The target is inorganic pyrophosphatase from Escherichia coli.

Target sequence: SLLNVPAGKDLPEDIYVVIEIPANADPIKYEIDKESGALFVDRFMSTAMFYPCNYGYINHTLSLDGDPVDVLVPTPYPLQPGSVIRCRPVGVLKMTDEAGEDAKLVAVPHSKLSKEYDHIKDVNDLPELLKAQIAHFFEHYKDLEKGKWVKVEGWENAEAAKAEIVASFERAKNK

Starting minibinder sequence: NRQFLINARKILDFYAEAKRLLARAARRVDRLSGGRNTPAARAARKTIAENREWVQSEIGYQILFLEIFLKETTDPDDAAIARRLLRRAQRLL

In silico complex, binder last:
């Protein structure tokens, strides 16, 4: 069951990301129901934008917005919703939205799964295009939805991403 | 990579159609109002203008992304596709 997927093999450096939305997906917000494990359609987004990479979460974490920590995972091919991928964090995009502070981690596949991402150690190693697409997507994907907005604050490094994983994991334990 | 170019083409197709539909909507407002500035015509024109600005902004981002792609790509076939899409995006502005 997806409900029992651990947060990782060795937090914060070795994590499991549960994929909800595949790379290049139409703007349909899918969400795994935390009680049943089923993939639900949350809403149809108003904008004609594609998700820039796979999007999911780290189970057993609690971000400040009340949901598990969100993670983007670049891969050569889109991942099926509900798949679990072993990753290591390399950066985090900070933002504010109508509900408060938010963060989107970026993690790459672990070396045990693929060597293709071994050269990416930190946020500055990520392709410029990928970072630009991620920032633009989250700043604008809600632009046509009444009462919703996002202000992107900027990119932070792998140490910041790891700190967020640890903080959110501890938060979830104390809830 | 190649998926970026496929998506860029689809996005530009969408905005080209959106521009046509917004122009058609503007002409319809003028016909129905007889060119007058009624409250209904004002509201419709405002919505059309806002959507036009949003479309122009998004085309601008596609230009930026295509320029970044061209700086990063080493594949000459992909570069040729990206340059063609870039010219198209510039014409759509």

All structures and outcomes described here are computational predictions, not laboratory measurements.

The first candidate carries A40->R, at a position in the binder's second helix that makes no consistent contact with the target. Predicted binding is essentially unchanged, and the starting design remains the incumbent. R40 finds no steady partner either, probably because it lies too far from the target.

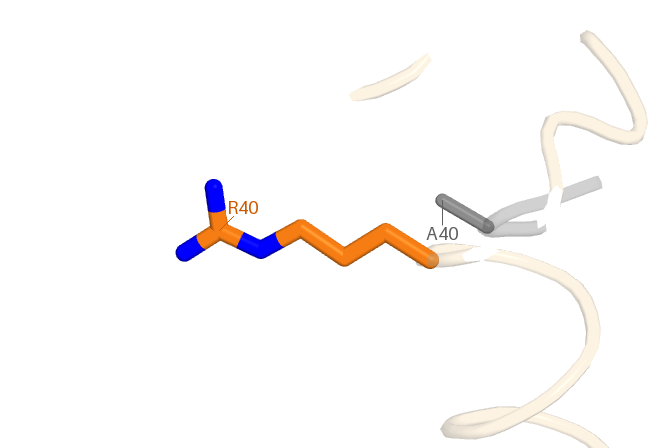
A40->R, with the old side chain in gray and the new in orange; target residues, blue in other close-ups, are too distant to appear. These views use one predicted model apiece and draw its polar contacts as dashes; the text follows the consensus of the predictions, so the two can differ.

The mutation W54->Y alters a second-helix tryptophan that rests against target T47, D143 and L144 and hydrogen-bonds to D143. Affinity is expected to stay about the same, so W54 is retained. Tyrosine still touches D143 and L144 but gives up T47 and the hydrogen bond, while binder Y15 gains contact with target A48. A smaller aromatic ring apparently preserves enough of the packing.

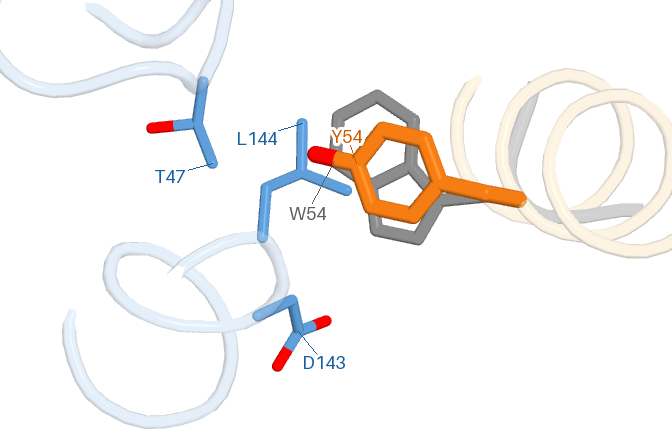
W54->Y beside target T47, D143 and L144.

In the first helix, Q3->S shortens a side chain that lies against target N24. This is predicted to diminish binding slightly and is not adopted. Serine hydrogen-bonds to N24, but that bond may not repay the loss of glutamine's larger contact surface.

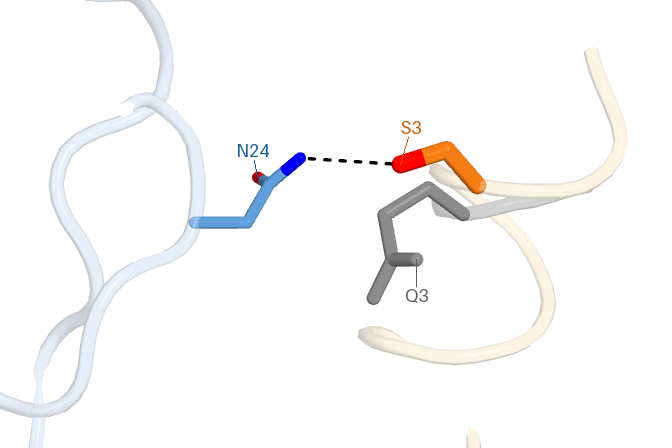
Q3->S beside target N24.

One turn along, N7->F replaces an asparagine that hydrogen-bonds to target N24. Predicted binding is reduced, and the incumbent stands. The candidate cannot be placed reliably on the target, so its contacts are unknown. Phenylalanine cannot supply the hydrogen bond, and its rigid ring may fit poorly beside this target loop.

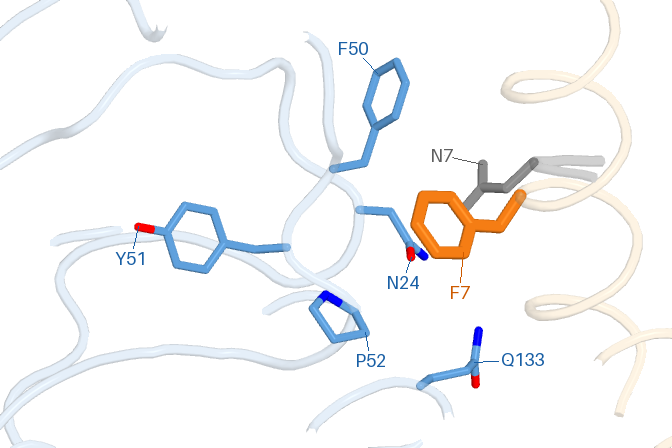
N7->F among target N24, F50, Y51, P52 and Q133.

The next candidate combines N7->M, at the same partner of target N24, with T74->N, in a binder loop that has no stable target contact. The pair is predicted to boost binding and becomes the incumbent. M7 lies against both N24 and F50 of the target, whereas N74 remains unengaged. A flexible, nonpolar methionine reaching the F50 ring is a plausible explanation, although neither mutation is tested alone.

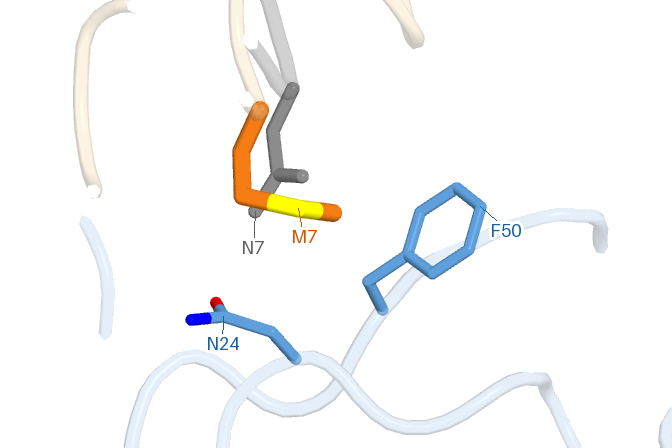
N7->M with target N24 and F50.

E58->S and E72->W together remove two glutamates from the second helix. E58 hydrogen-bonds to target H136 and sits near the like-charged D143; E72 touches target E128, also acidic, and hydrogen-bonds to its backbone. Predicted binding is greatly reduced, and both mutations are discarded. No dependable bound arrangement emerges. Losing the hydrogen bonds, or accommodating a bulky tryptophan, may cost more than relief from charge repulsion returns.

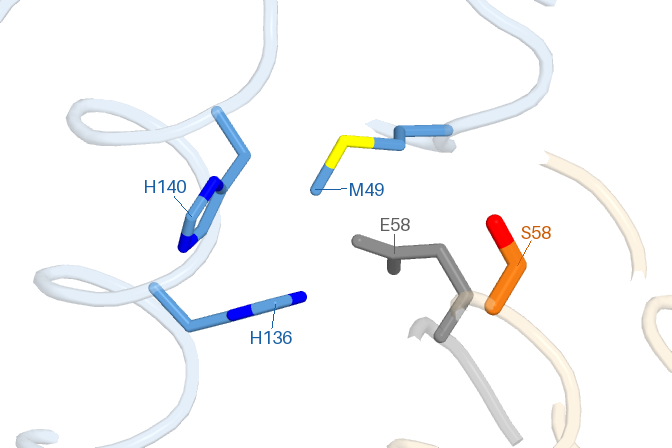
E58->S with target M49, H136 and H140.

Q3->S is next paired with E72->K. In the incumbent, Q3 only grazes target N24 and P76, while E72 holds the backbone of target E128. The combination is expected to reduce affinity and is not kept. S3 makes marginal contact with N24, and K72 has no steady partner. Elsewhere, binder Y15 hydrogen-bonds to the backbone of target A48, and binder E58 meets target M49 and is no longer close to D143. Lysine forms no lasting salt bridge with E128 and cannot accept a backbone hydrogen bond as glutamate can, which may explain the decline, though Q3->S could contribute.

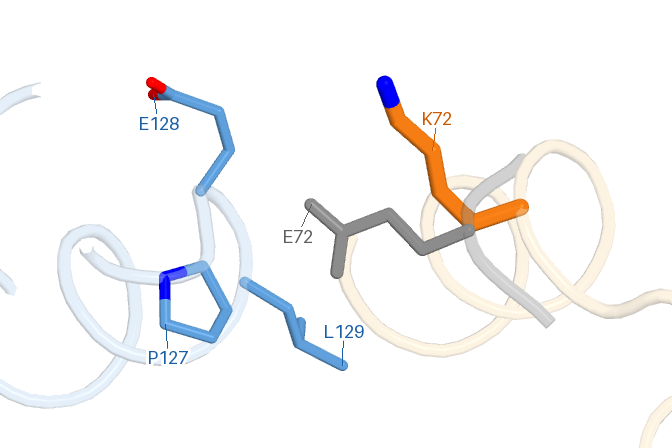
E72->K near target P127, E128 and L129.

F4->Q and M7->L both alter the first helix, where F4 contacts target L129 and Q133 and M7 contacts target N24 and F50. They are predicted to diminish binding sharply, leaving the incumbent in place. The binder's position becomes uncertain. Polar glutamine may cover L129 poorly, and branched leucine may lack methionine's reach, but the two effects cannot be separated.

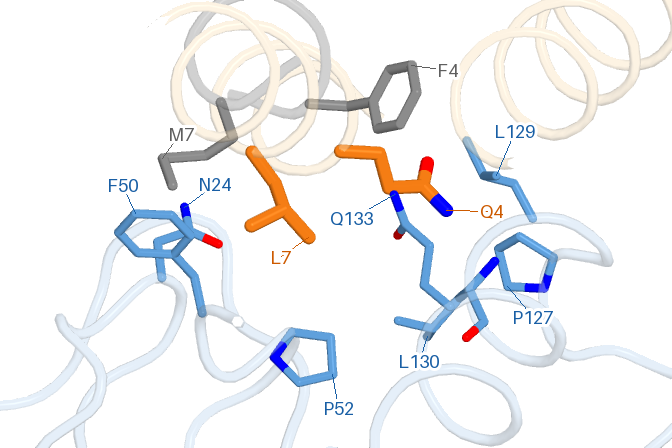
F4->Q and M7->L, with target residues including N24, F50, L129 and Q133.

In the second helix, Y61->Q and F69->I replace rings that lie against target H136 and L129, respectively. Predicted binding is much reduced, and the candidate is dropped. Its modelled placement is too doubtful for contacts to be assigned. One or both aromatic residues probably provide a broad surface against the target's helix that the smaller replacements cannot match.

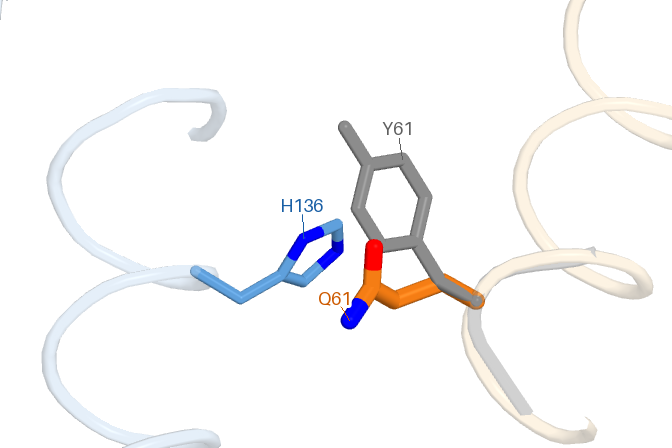
Y61->Q near target H136, with the previous binder superimposed on the new pose.

F14->E puts an acidic residue in place of a first-helix phenylalanine that touches target A48. The mutation is expected to enhance affinity slightly and is carried into the new incumbent. E14 contacts target F50 instead. Its methylene groups may lean on that ring while the carboxylate stays solvated, although the contacts do not clearly explain the gain.

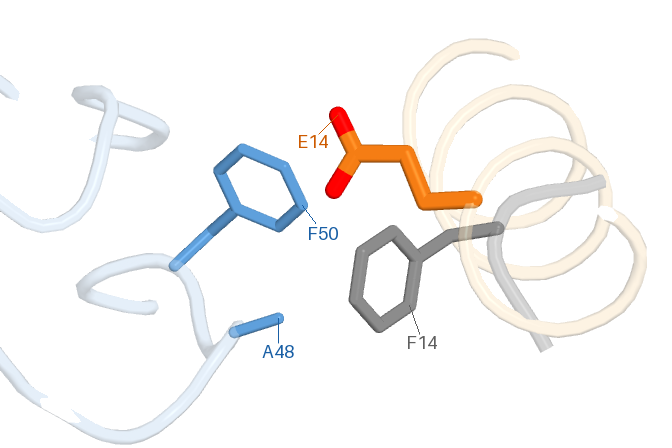
F14->E with target A48 and F50.

Another candidate joins W54->A and F65->L in the second helix. W54 now touches target T47, M49, D143 and L144 and hydrogen-bonds to D143, while F65 spans target L129, A132, Q133 and H136. A large reduction in affinity is predicted, and neither mutation is retained. The complex has no well-defined geometry. Both substitutions shrink widely engaged side chains, so lost packing at either or both sites is the likely cause.

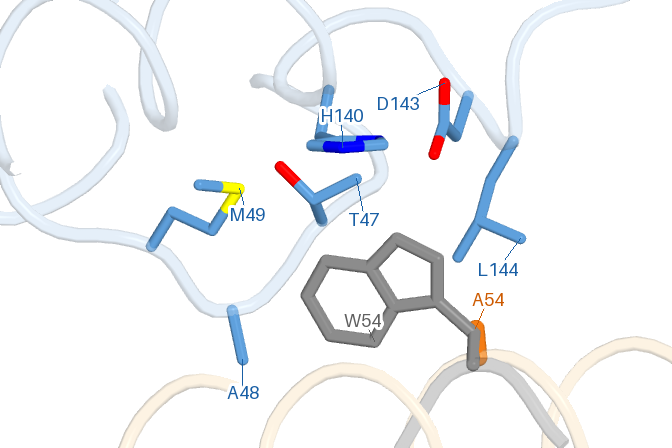
W54->A with target T47, A48, M49, H140, D143 and L144.

W54->A is then combined with M7->R, changing both the tryptophan beside target D143 and L144 and the methionine beside target N24 and F50. Predicted binding is severely reduced, so the incumbent is kept. The binder shifts on the target: R7 touches A23, N24 and A25 and hydrogen-bonds to the A23 backbone, while A54 meets F44 and M45. Binder K10 and E14 leave target F50 for P27, and binder Y15 reaches target I28. These contacts seem to reflect a less favorable arrangement adopted once two nonpolar anchors are gone.

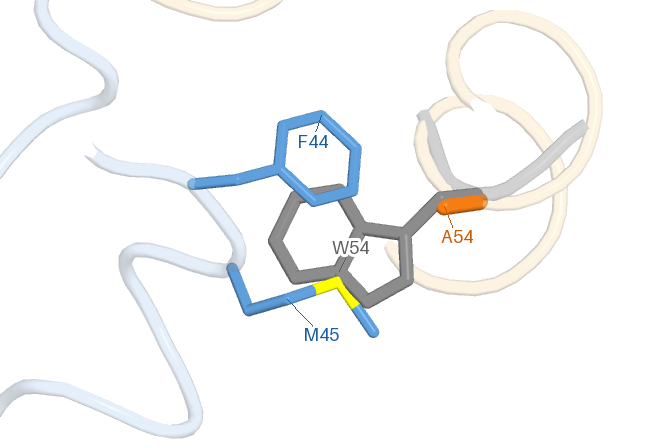
W54->A near target F44 and M45, with the previous binder superimposed on the new pose.

F4->V and E72->V introduce a valine into each of the two helices. F4 rests on target L129 and Q133, whereas E72 only brushes target E128 and L129 in this incumbent. The pair is predicted to diminish binding strongly and is set aside. No trustworthy placement is obtained. Valine may be too short to replace the F4 ring, and its branching near the backbone is generally unfavorable in helices, so either mutation could be responsible.

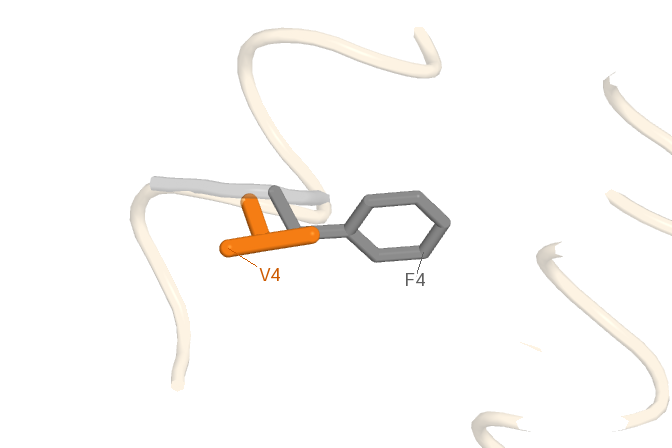
F4->V, with the previous binder superimposed on the new pose and no target residue near enough to show.

N51->F changes a second-helix asparagine that makes only glancing contact with target L144. Predicted binding is slightly improved, and this candidate becomes the incumbent. F51 settles against L144, probably extending the nonpolar patch that binder W54 already forms with that leucine.

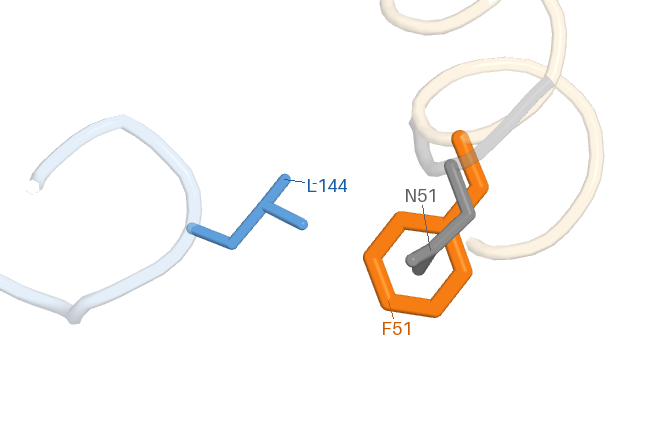
N51->F beside target L144.

L21->E places a charge at a first-helix position with no persistent target contact. Predicted binding is about the same, and L21 is kept. Glutamate likewise engages nothing on the target, consistent with a site outside the interface.

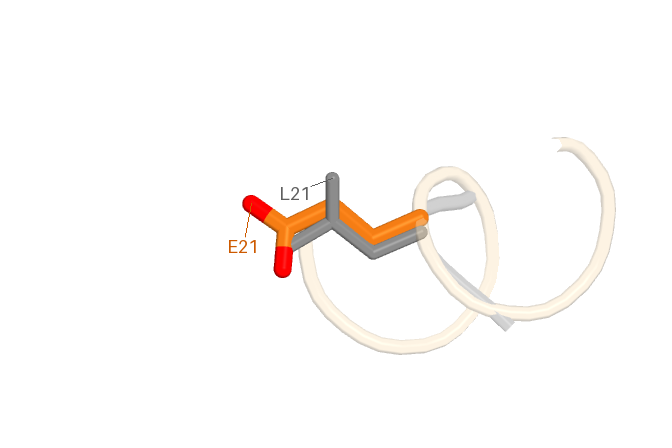
L21->E, with no target residue near enough to show.

The best design overall carries N7->M, F14->E, N51->F and T74->N. Its predicted binding is greatly improved over the starting design, and its interface is modelled with moderate confidence.

Final sequence: NRQFLIMARKILDEYAEAKRLLARAARRVDRLSGGRNTPAARAARKTIAEFREWVQSEIGYQILFLEIFLKETNDPDDAAIARRLLRRAQRLL

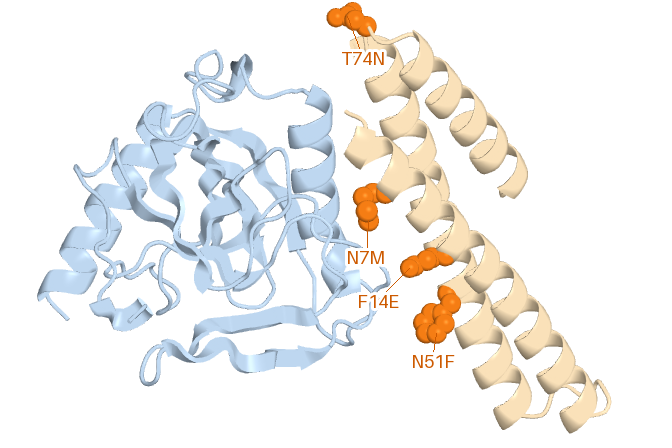
The final complex, with the target in pale blue, the binder in pale orange and side chains that differ from the start as orange spheres.

The predictions favor a binder that covers the target's helical surface from L129 to H136 with aromatic side chains, here F4, Y61, F65 and F69, supported by the aliphatic I68. Near target D143 and L144, they favor an aromatic residue at binder position 54, where tryptophan and tyrosine fare similarly, with a small benefit from phenylalanine at 51. At the target loops bearing N24 and F50, the preferred binder has glutamine at 3 and flexible methionine at 7, with K10, I11 and E14 also gathered around F50. Binder E58 and E72 supply hydrogen bonds to target H136 and the E128 backbone, and appear worth keeping despite nearby acidic residues.

The predictions disfavor phenylalanine at binder position 7 and, mildly, serine at 3. They also argue against replacing the aromatics at 4, 54, 61, 65 and 69 with smaller nonaromatic residues, or exchanging E58 and E72, although that evidence comes entirely from paired mutations. Adding charge away from the interface, at binder position 21 or 40, brings no predicted benefit.